# Design review: a minibinder for Cse2/CasB

The target is the type I-E CRISPR-associated protein Cse2/CasB.

Target sequence: MTDTIEKVASTNPPTKQATRYLGNCTPIVMAWHQRLLEIKNKAQQLQGEDGEENSAYLQFFRTTISASDAAKLKRCQHMDDVAMQPAFIALWQQVEPTLIKSIANHRAYNHQISDNTFAAWLAVAWVLSQVRTVDDRYLVASSGKSKRQLNNTLACVAGQRQDDGDRPLITPLRFEKLISARDPDNFVSLLARMVAQLQQQGQAINVVWLANDILHWFADYQGSNYRTPKDKLTVQWSLTYYQMYSD

Starting binder: MTKSQFLRVKIATLFELAEEKGIEDESGEEIFKLLVAIEEEVEKSDEDFSKTRELLDEVKEKLASQ

Here is the predicted structure of the unmutated complex.
């Protein structure tokens, strides 16, 4: 068989990528957003007849998030409106103890979740609630494609060319406005509008990796992750966007 | 909800479990490769999960031996 070189080089070894900022919250966000998609699509709930273990997270969200709750979350005008929404509260009920357990396991200085982290999760919930067409790949970036990656995936999508021209799906002016945002309210509002624009164009968005990027931005905002400019999310997004745009 | 969506949550749960256990050596690489293979099978088809079941059983066995 003469395919050995491509099997070794192209499909494996994939670079291991982890949702660094989501960590153990990754399956929680997946299950939470899957519940929102179930409501949107009126999807039939998974049966237990196949012997598959149901996700405890998905079962929880099926009991705690109604169609009315999901609709109210999507209609919020600002991330500040999100904190009292039942759909967010359900998410937070799973996220908070997971974060606290992670803090304790790393012998952190305290067992309190910062206001910045809470705000980041408000942003995650609001922005992700706007996504209806999903790219749900988690470990597999792309089969042999160099233009798509798991991290920074929103910048990849934004930088893709339109079908009938040389212009990216999101203009450089609009993209630069997003990455230049200095406060959370402005950043989240611009991000939500960009997500909405991409969704209107029918573009699939990877909600898990987008959630990871949002948490990354808030970590940068707090100043806790700066080591070099390359570690900053907006630098990584800019490099990714312009690589896709020039291709 | 399709079975593929449920399986993706399971993949993420198993990946995070393996990361939490700190399985670093050859076993960790094998588990990661199996999880990638499961996701690839899920992406190919929403209807045929026979290979997915075989791969899941293998992941569970490797995790149980840790």
């Amino acid at each position: 068989m003469t395919d050995t070189i491509e099997k070794v080089a192209s499909t494996n070894p994939p670079t291991k990528q982890a949702t660094r900022y989501l960590g153990n919250c990754t399956p929680i966000v997946m299950a939470w957003h899957q519940r929102l998609l179930e409501i949107k699509n009126k999807a039939q709930q998974l049966q237990g007849e196949d012997g598959e273990e149901n996700s405890a997270y998905l079962q929880f969200f099926r009991t705690t998030i109604s169609a009315s709750d999901a609709a109210k979350l999507k209609r919020c005008q600002h991330m500040d409106d999100v904190a009292m929404q039942p759909a967010f509260i359900a998410l937070w009920q799973q996220v908070e103890p997971t974060l606290i357990k992670s803090i304790a396991n790393h012998r952190a200085y305290n067992h309190q979740i910062s206001d910045n982290t809470f705000a980041a999760w408000l942003a995650v919930a609001w922005v992700l609630s706007q996504v209806r067409t999903v790219d749900d790949r988690y470990l597999v970036a792309s089969s042999g494609k160099s233009k798509r990656q798991l991290n920074n995936t929103l910048a990849c999508v934004a930088g893709q060319r339109q079908d009938d021209g040389d212009r990216p799906l999101i203009t450089p002016l609009r993209f630069e406005k997003l990455i230049s945002a200095r406060d959370p309210d402005n950043f989240v509002s611009l991000l939500a509008r960009m997500v909405a624009q991409l969704q209107q164009q029918g573009q699939a968005i990877n909600v898990v990796w987008l959630a990871n990027d949002i948490l990354h931005w808030f970590a940068d905002y707090q100043g806790s992750n700066y080591r070099t400019p390359k570690d900053k999310l907006t630098v990584q997004w800019s490099l990714t966007y312009y690589q896709m745009y020039s291709d | 909800m399709t079975k593929s969506q449920f399986l993706r949550v399971k993949i993420a749960t198993l990946f995070e479990l393996a990361e939490e256990k700190g399985i670093e050596d050859e076993s960790g690489e094998e588990i990661f490769k199996l999880l990638v293979a499961i996701e690839e099978e899920v992406e190919k088809s929403d209807e045929d999960f026979s290979k997915t079941r075989e791969l899941l059983d293998e992941v569970k066995e490797k995790l149980a031996s840790q």

All structures and binding effects here are computed, and none has been measured.

1. Glycine in place of the binder's Phe6, tyrosine in place of Lys10 and methionine in place of Ile11 are predicted to impair binding severely. In the parent's first helix, Phe6 rests against target Ser55 and Ile11 against target Leu139, while Lys10 contributes little contact. Glycine removes the ring and may loosen the helix, but the variant has no reliable pose to check.

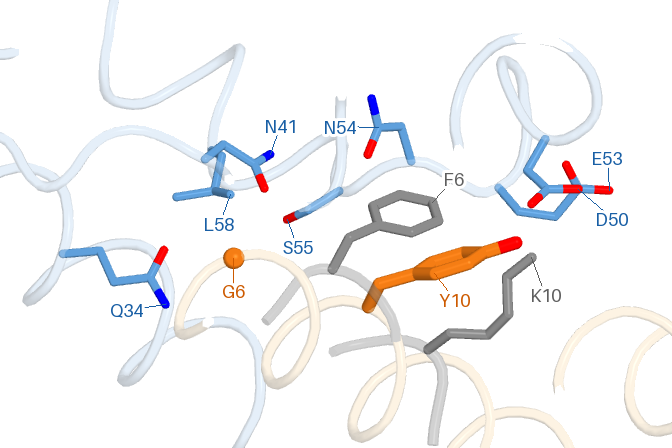
Gly6 and Tyr10 near target Glu53, Asn54 and Ser55, with old side chains gray, new ones orange and target residues blue. These views use one predicted model apiece and draw its polar contacts as dashes; the text follows the consensus of the predictions, so the two can differ.

2. With asparagine in place of Phe6, alanine in place of Val9 and leucine in place of Glu19, the variant ranks far lower. The model cannot place it confidently. Alanine probably underfills Val9's site against target Pro27, Met30 and Ala31, and leucine cannot keep Glu19's salt bridge to target Lys16.

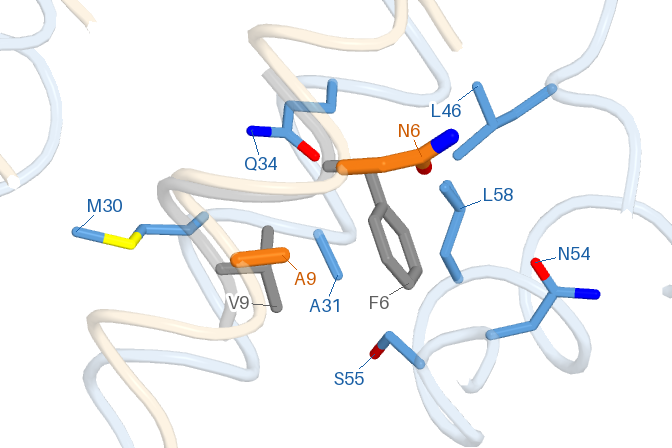
Asn6 and Ala9 overlaid on the parent's pose, near target Met30, Ala31 and Ser55.

3. Glutamate in place of Gln5, isoleucine in place of Phe6 and aspartate in place of Glu39 make binding much less likely, by the model. No dependable pose emerges. In the parent, Gln5 contacts target Gln34, and Glu39, on the second helix, hydrogen-bonds to the backbone of target Tyr138, Leu139 and Val140. The shorter aspartate may not reach that loop.

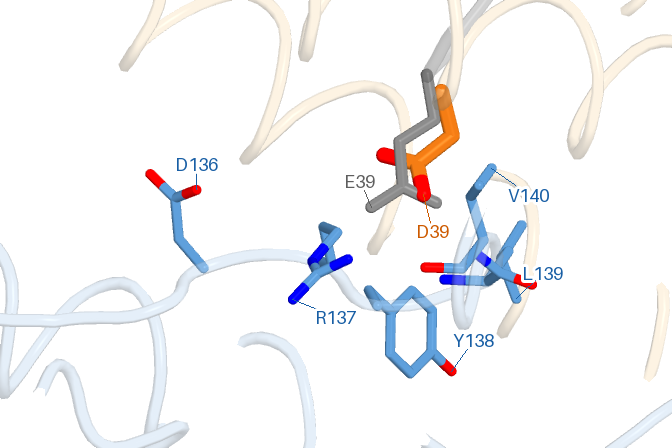
Asp39 overlaid on the parent's pose, beside target Tyr138, Leu139 and Val140.

4. Given arginine in place of Lys10, tyrosine in place of Glu16 and aspartate in place of Glu43, the modelled interface deteriorates sharply. Arg10 and Asp43 gain salt bridges to target Glu53 and Arg137, respectively. Tyr16 hydrogen-bonds to target Thr19, whereas Glu16 bonded to target Tyr138. Binder Arg8, Ala12 and Glu39 each lose a contact, so the bulky ring may disturb the surrounding fit.

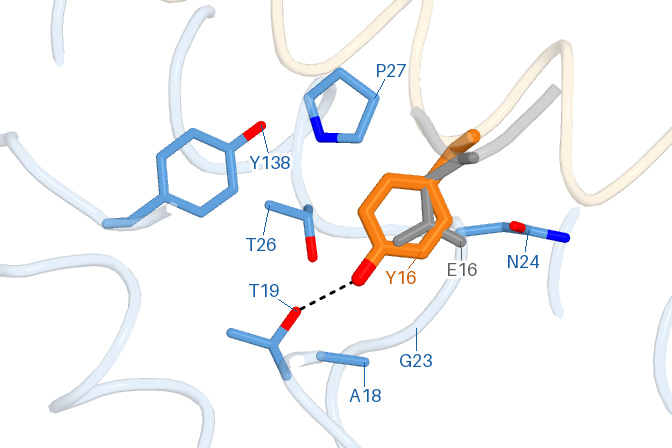
Tyr16 among target Thr19, Gly23, Asn24 and Thr26.

5. Tyrosine in place of each of Val9, Phe15 and Glu39 is predicted to destabilize the complex greatly. The binder shifts: position 9 leaves target Pro27 and Ala31, position 15 leaves target Lys16 and Ala18, and position 39 loses its bond to target Val140. The larger side chains find other hydrogen bonds but seem not to fit the original arrangement.

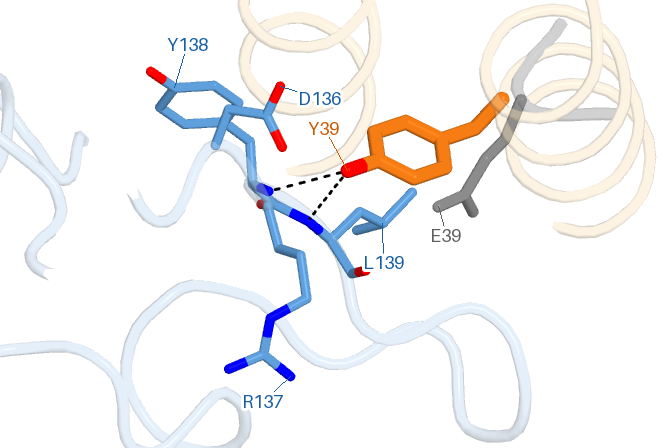
Tyr39 near target Tyr138 and Leu139, with the parent overlaid on the new pose.

6. This variant has glutamate in place of Gln5, alanine in place of Arg8, aspartate in place of Glu39 and arginine in place of Lys44. It ranks far lower and has no settled pose. Besides repeating two mutations from variant 3, it removes Arg8's salt bridge to target Asp136. Lys44 has no consistent contact to lose.

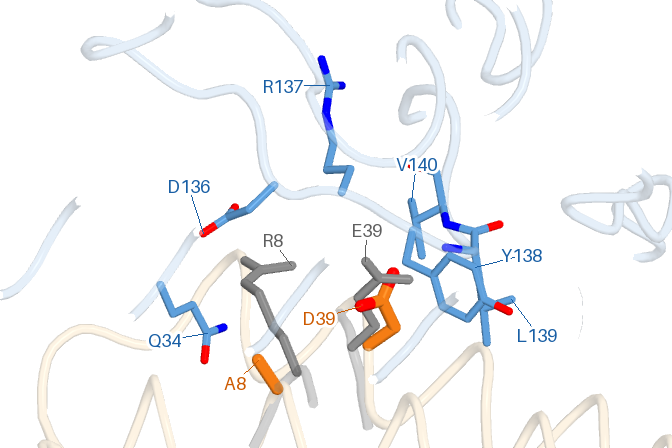
Asp39 and Ala8 overlaid on the parent's pose, along target Asp136 to Val140.

7. Glutamate in place of Phe6, asparagine in place of Arg8, valine in place of Thr13 and leucine in place of Glu39 are predicted to impair binding heavily. The pose is uncertain. Asparagine lacks the charge to pair with target Asp136, and leucine's side chain cannot accept hydrogen bonds from the adjoining loop.

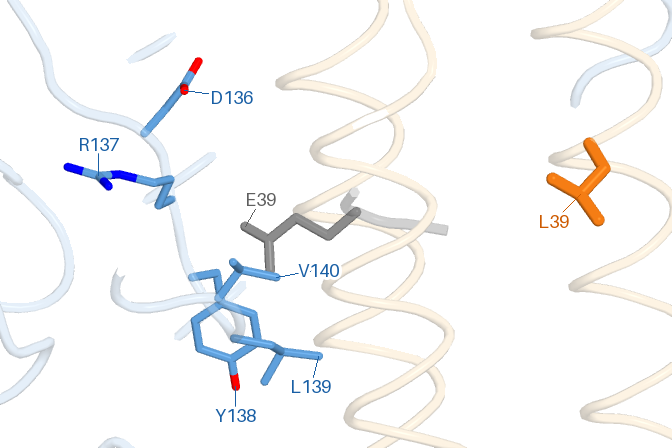
Leu39 overlaid on the parent's pose, facing target Tyr138, Leu139 and Val140.

8. Isoleucine in place of Thr13, asparagine in place of Glu16 and aspartate in place of Glu43 are predicted to improve binding, and this variant becomes the parent. Ile13 packs against target Pro27, which threonine only grazes, so a larger nonpolar group may suit that ring. Asn16 stays against target Asn24 but gives up the bond to target Tyr138, and Asp43 loses touch with target Arg137. Binder Ile11 now reaches target Tyr138.

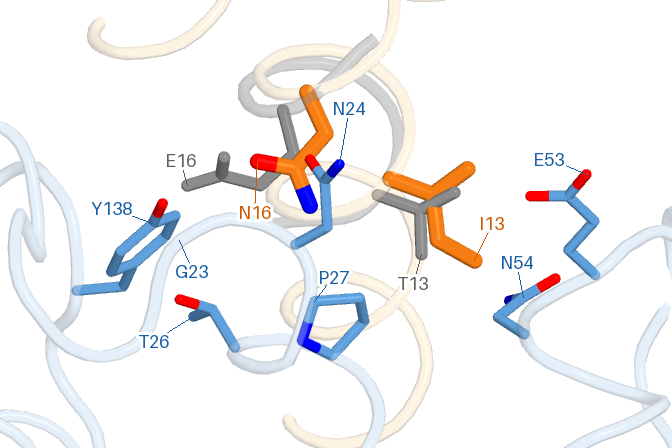
Asn16 and Ile13 beside target Asn24 and Pro27.

9. With tyrosine in place of Arg8, aspartate in place of Glu19 and leucine in place of Asp43, the variant is much less likely to bind, by the model. Its placement is unresolved. Tyrosine cannot form a salt bridge with target Asp136, and the shortened acid at position 19 may fall short of target Lys16.

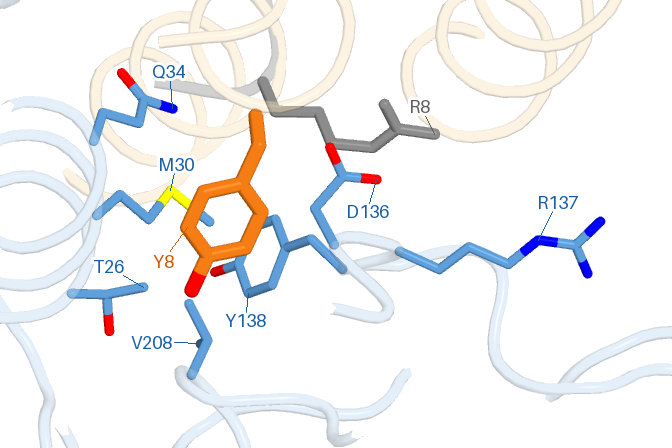
Tyr8 overlaid on the parent's pose, near target Asp136 and Tyr138.

10. Methionine in place of Phe6, tyrosine in place of Phe15, isoleucine in place of Asn16 and glutamine in place of Glu19 rank far below the parent. Without a trustworthy pose, the cause is unclear. Contacts with target Asn54, Ala18 and Asn24 are all at stake, and neutral glutamine forfeits the salt bridge to target Lys16.

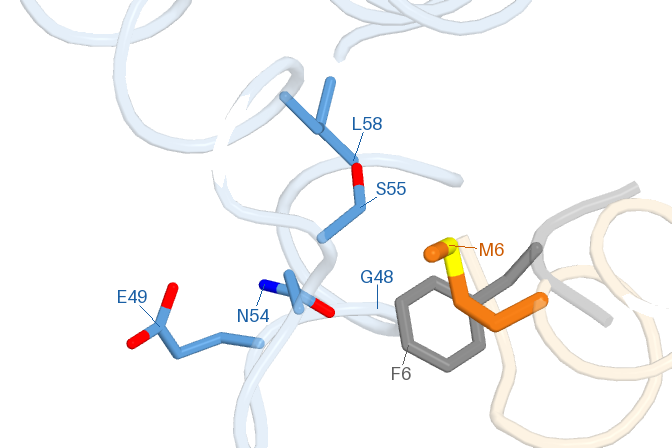
Met6 near target Asn54, Ser55 and Leu58.

11. Leucine in place of Phe6, lysine in place of Leu35, tyrosine in place of Glu39 and lysine in place of Arg53 are predicted to destabilize the complex severely. No binding position is convincing. Lys35 puts a charge where leucine packs against target Leu139, while Tyr39 removes the carboxylate that holds the same loop.

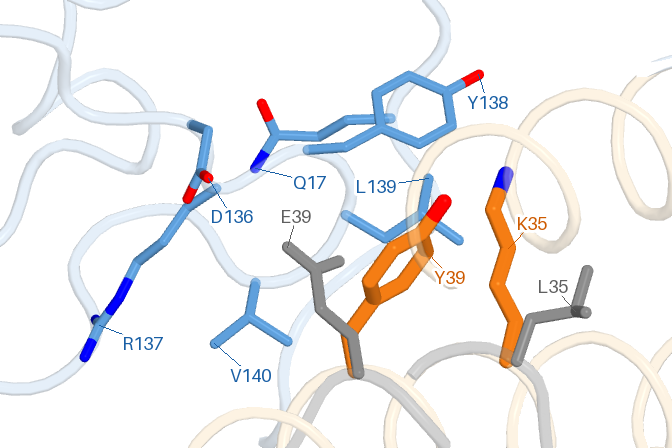
Tyr39 and Lys35 overlaid on the parent's pose, around target Leu139.

12. The mutations are glutamate in place of Met1, leucine in place of Lys10 and leucine in place of Phe32. The modelled interface deteriorates drastically, leaving no firm pose. Glu1 could be repelled by target Glu38, which Met1 touches, and leucine may not span target Thr15, Lys16 and Leu139 as Phe32 does.

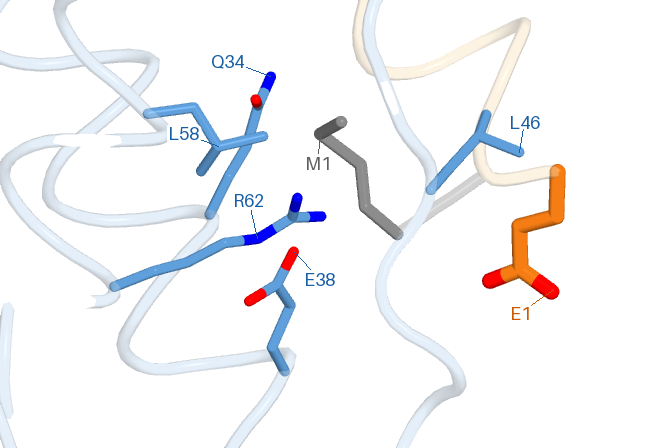
Glu1 overlaid on the parent's pose, near target Gln34 and Glu38.

13. With tyrosine in place of Leu7, lysine in place of Arg8 and aspartate in place of Glu47, the variant ranks higher and is carried forward. Lys8 keeps arginine's salt bridge and backbone hydrogen bond to target Asp136. Tyr7 only brushes target Glu52, and position 47 stays out of contact. Binder Asn16 gains a bond to the backbone of target Asn24, but Asp43 approaches the like-charged target Asp136. These contacts do not clearly explain the gain.

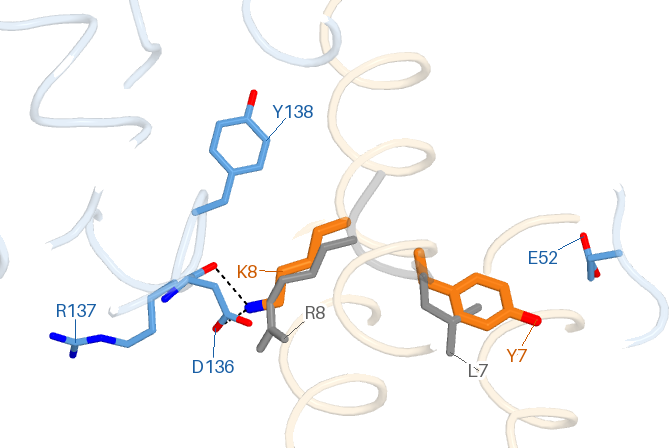
Lys8 and Tyr7 with target Asp136 and Glu52.

14. Arginine in place of Ser4, glutamine in place of Lys10, glycine in place of Ser45 and alanine in place of Thr52 are predicted to stabilize the complex, giving a new parent. Arg4 joins Lys8 in pairing with target Asp136, which may outweigh the loss of Lys10's salt bridge to target Glu52. Positions 45 and 52 make no lasting contact. Binder Glu40 now touches target Val140, and Asn16 moves its hydrogen bond to the backbone of target Gly23.

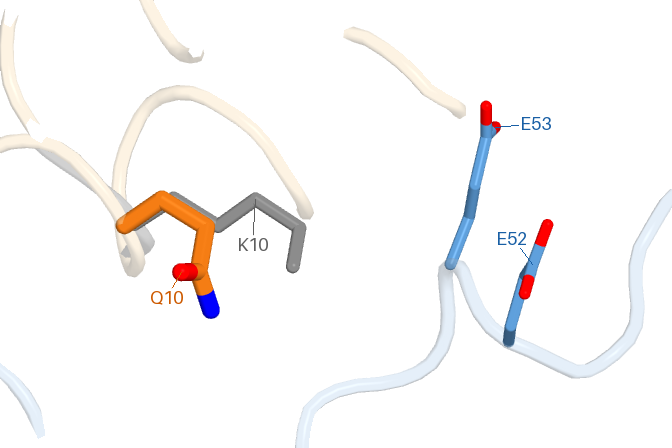
Gln10 near target Glu52 and Glu53.

15. Phenylalanine in place of Lys3, alanine in place of Glu20 and serine in place of Glu39 make binding far less likely, by the model. The pose is indeterminate. The mutations remove a salt bridge to target Asp50 and a hydrogen bond to target Asn24, and serine is probably too short to replace Glu39's backbone bonds.

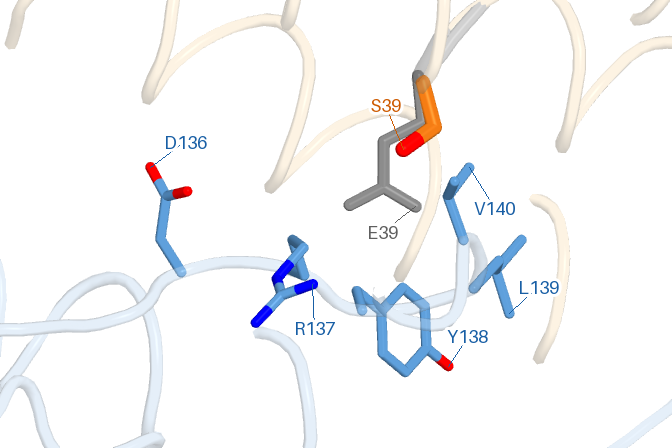
Ser39 overlaid on the parent's pose, opposite target Tyr138, Leu139 and Val140.

16. Methionine in place of Arg4, leucine in place of Glu19, alanine in place of Glu39 and aspartate in place of Glu40 are predicted to impair binding greatly. The model finds no secure placement. Nonpolar side chains replace the partners of target Asp136, Lys16 and the loop backbone, and any of these losses could matter.

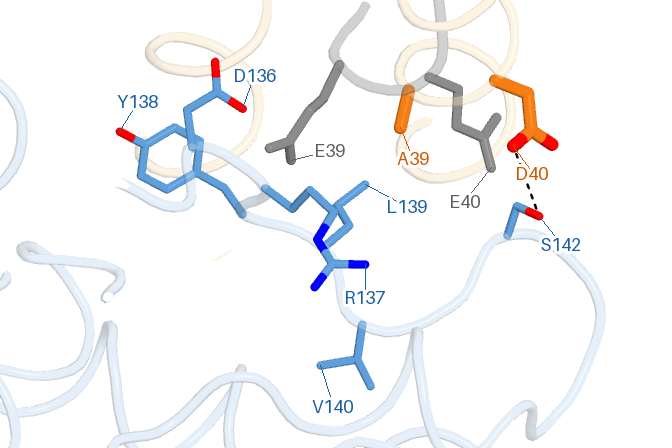
Ala39 and Asp40 near target Leu139 and Val140.

17. With phenylalanine in place of Met1 and glutamine in place of both Phe6 and Glu39, the variant ranks lower. The binder shifts, and Phe1 leaves target Leu58 for a broad patch including Ala31, Arg35 and Phe61. Gln6 trades target Glu53 and Asn54 for Leu46 and Phe61. Gln39 keeps the backbone bonds to target Tyr138 and Leu139 but loses Val140, suggesting that an amide only partly replaces the acid.

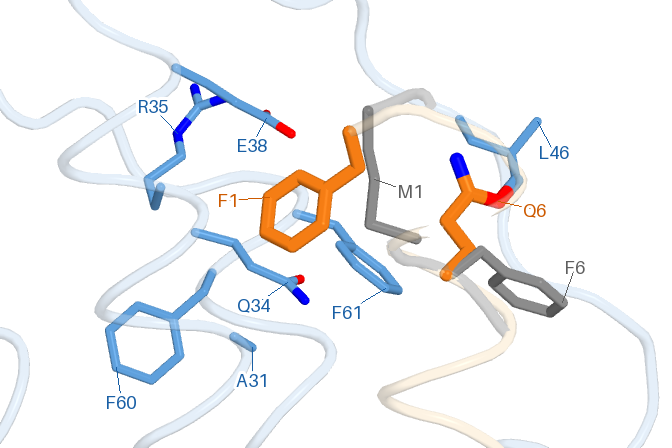
Phe1 and Gln6 near target Ala31, Leu46 and Phe61, with the parent overlaid on the new pose.

18. Given glutamate in place of Lys3, leucine in place of Phe6, threonine in place of Glu19 and methionine in place of Leu35, the modelled interface deteriorates badly. No pose is well supported. Charge reversal at position 3 probably turns attraction to target Asp50 into repulsion, and threonine gives up the salt bridge to target Lys16.

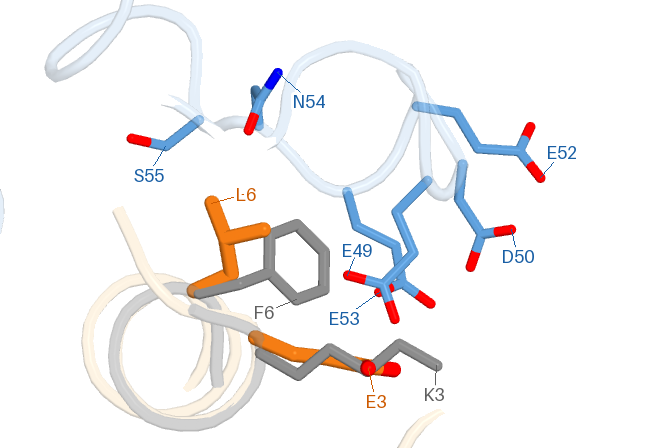
Leu6 and Glu3 overlaid on the parent's pose, near target Asp50, Glu53 and Asn54.

The best design is variant 14, which also carries the mutations of variants 8 and 13. It ranks far above the starting binder and has a confidently predicted interface.

Final binder: MTKRQFYKVQIAILFNLAEEKGIEDESGEEIFKLLVAIEEEVDKGDDDFSKARELLDEVKEKLASQ

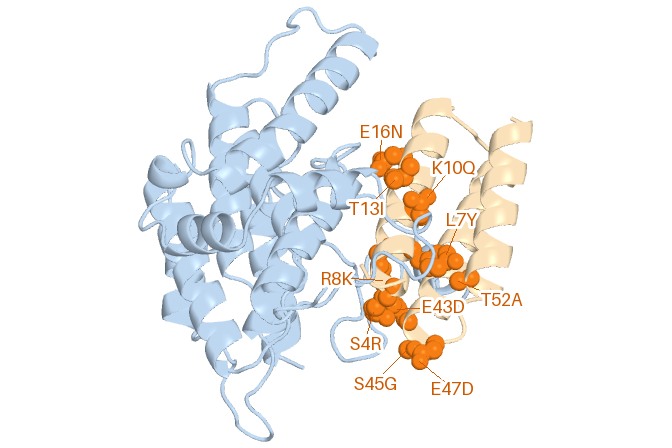
The final complex, with the target pale blue, the binder pale orange and side chains that differ from the start as orange spheres.

Every variant combines several mutations, so the preferences at single positions are inferences. The predictions favor glutamate at binder position 39, bonded to the backbone of target Tyr138, Leu139 and Val140. They also favor complementary charges: Arg4 and Lys8 against target Asp136, Lys3 against target Asp50, and Glu19 against target Lys16.

The favored nonpolar face uses compact side chains, with Val9, Ala12 and Ile13 covering target Pro27, Met30 and Ala31. Binder Ile11, Phe15 and Phe32 gather around target Leu139, and Phe6 lies against target Glu53 and Asn54. A small polar residue such as asparagine appears to suit position 16, beside target Gly23 and Asn24.

The predictions argue against replacing Phe6, Glu19 or Glu39, since every variant that does so ranks lower. They also disfavor removing the positive charge at positions 3 or 8, or putting tyrosine at positions 9, 15 or 16.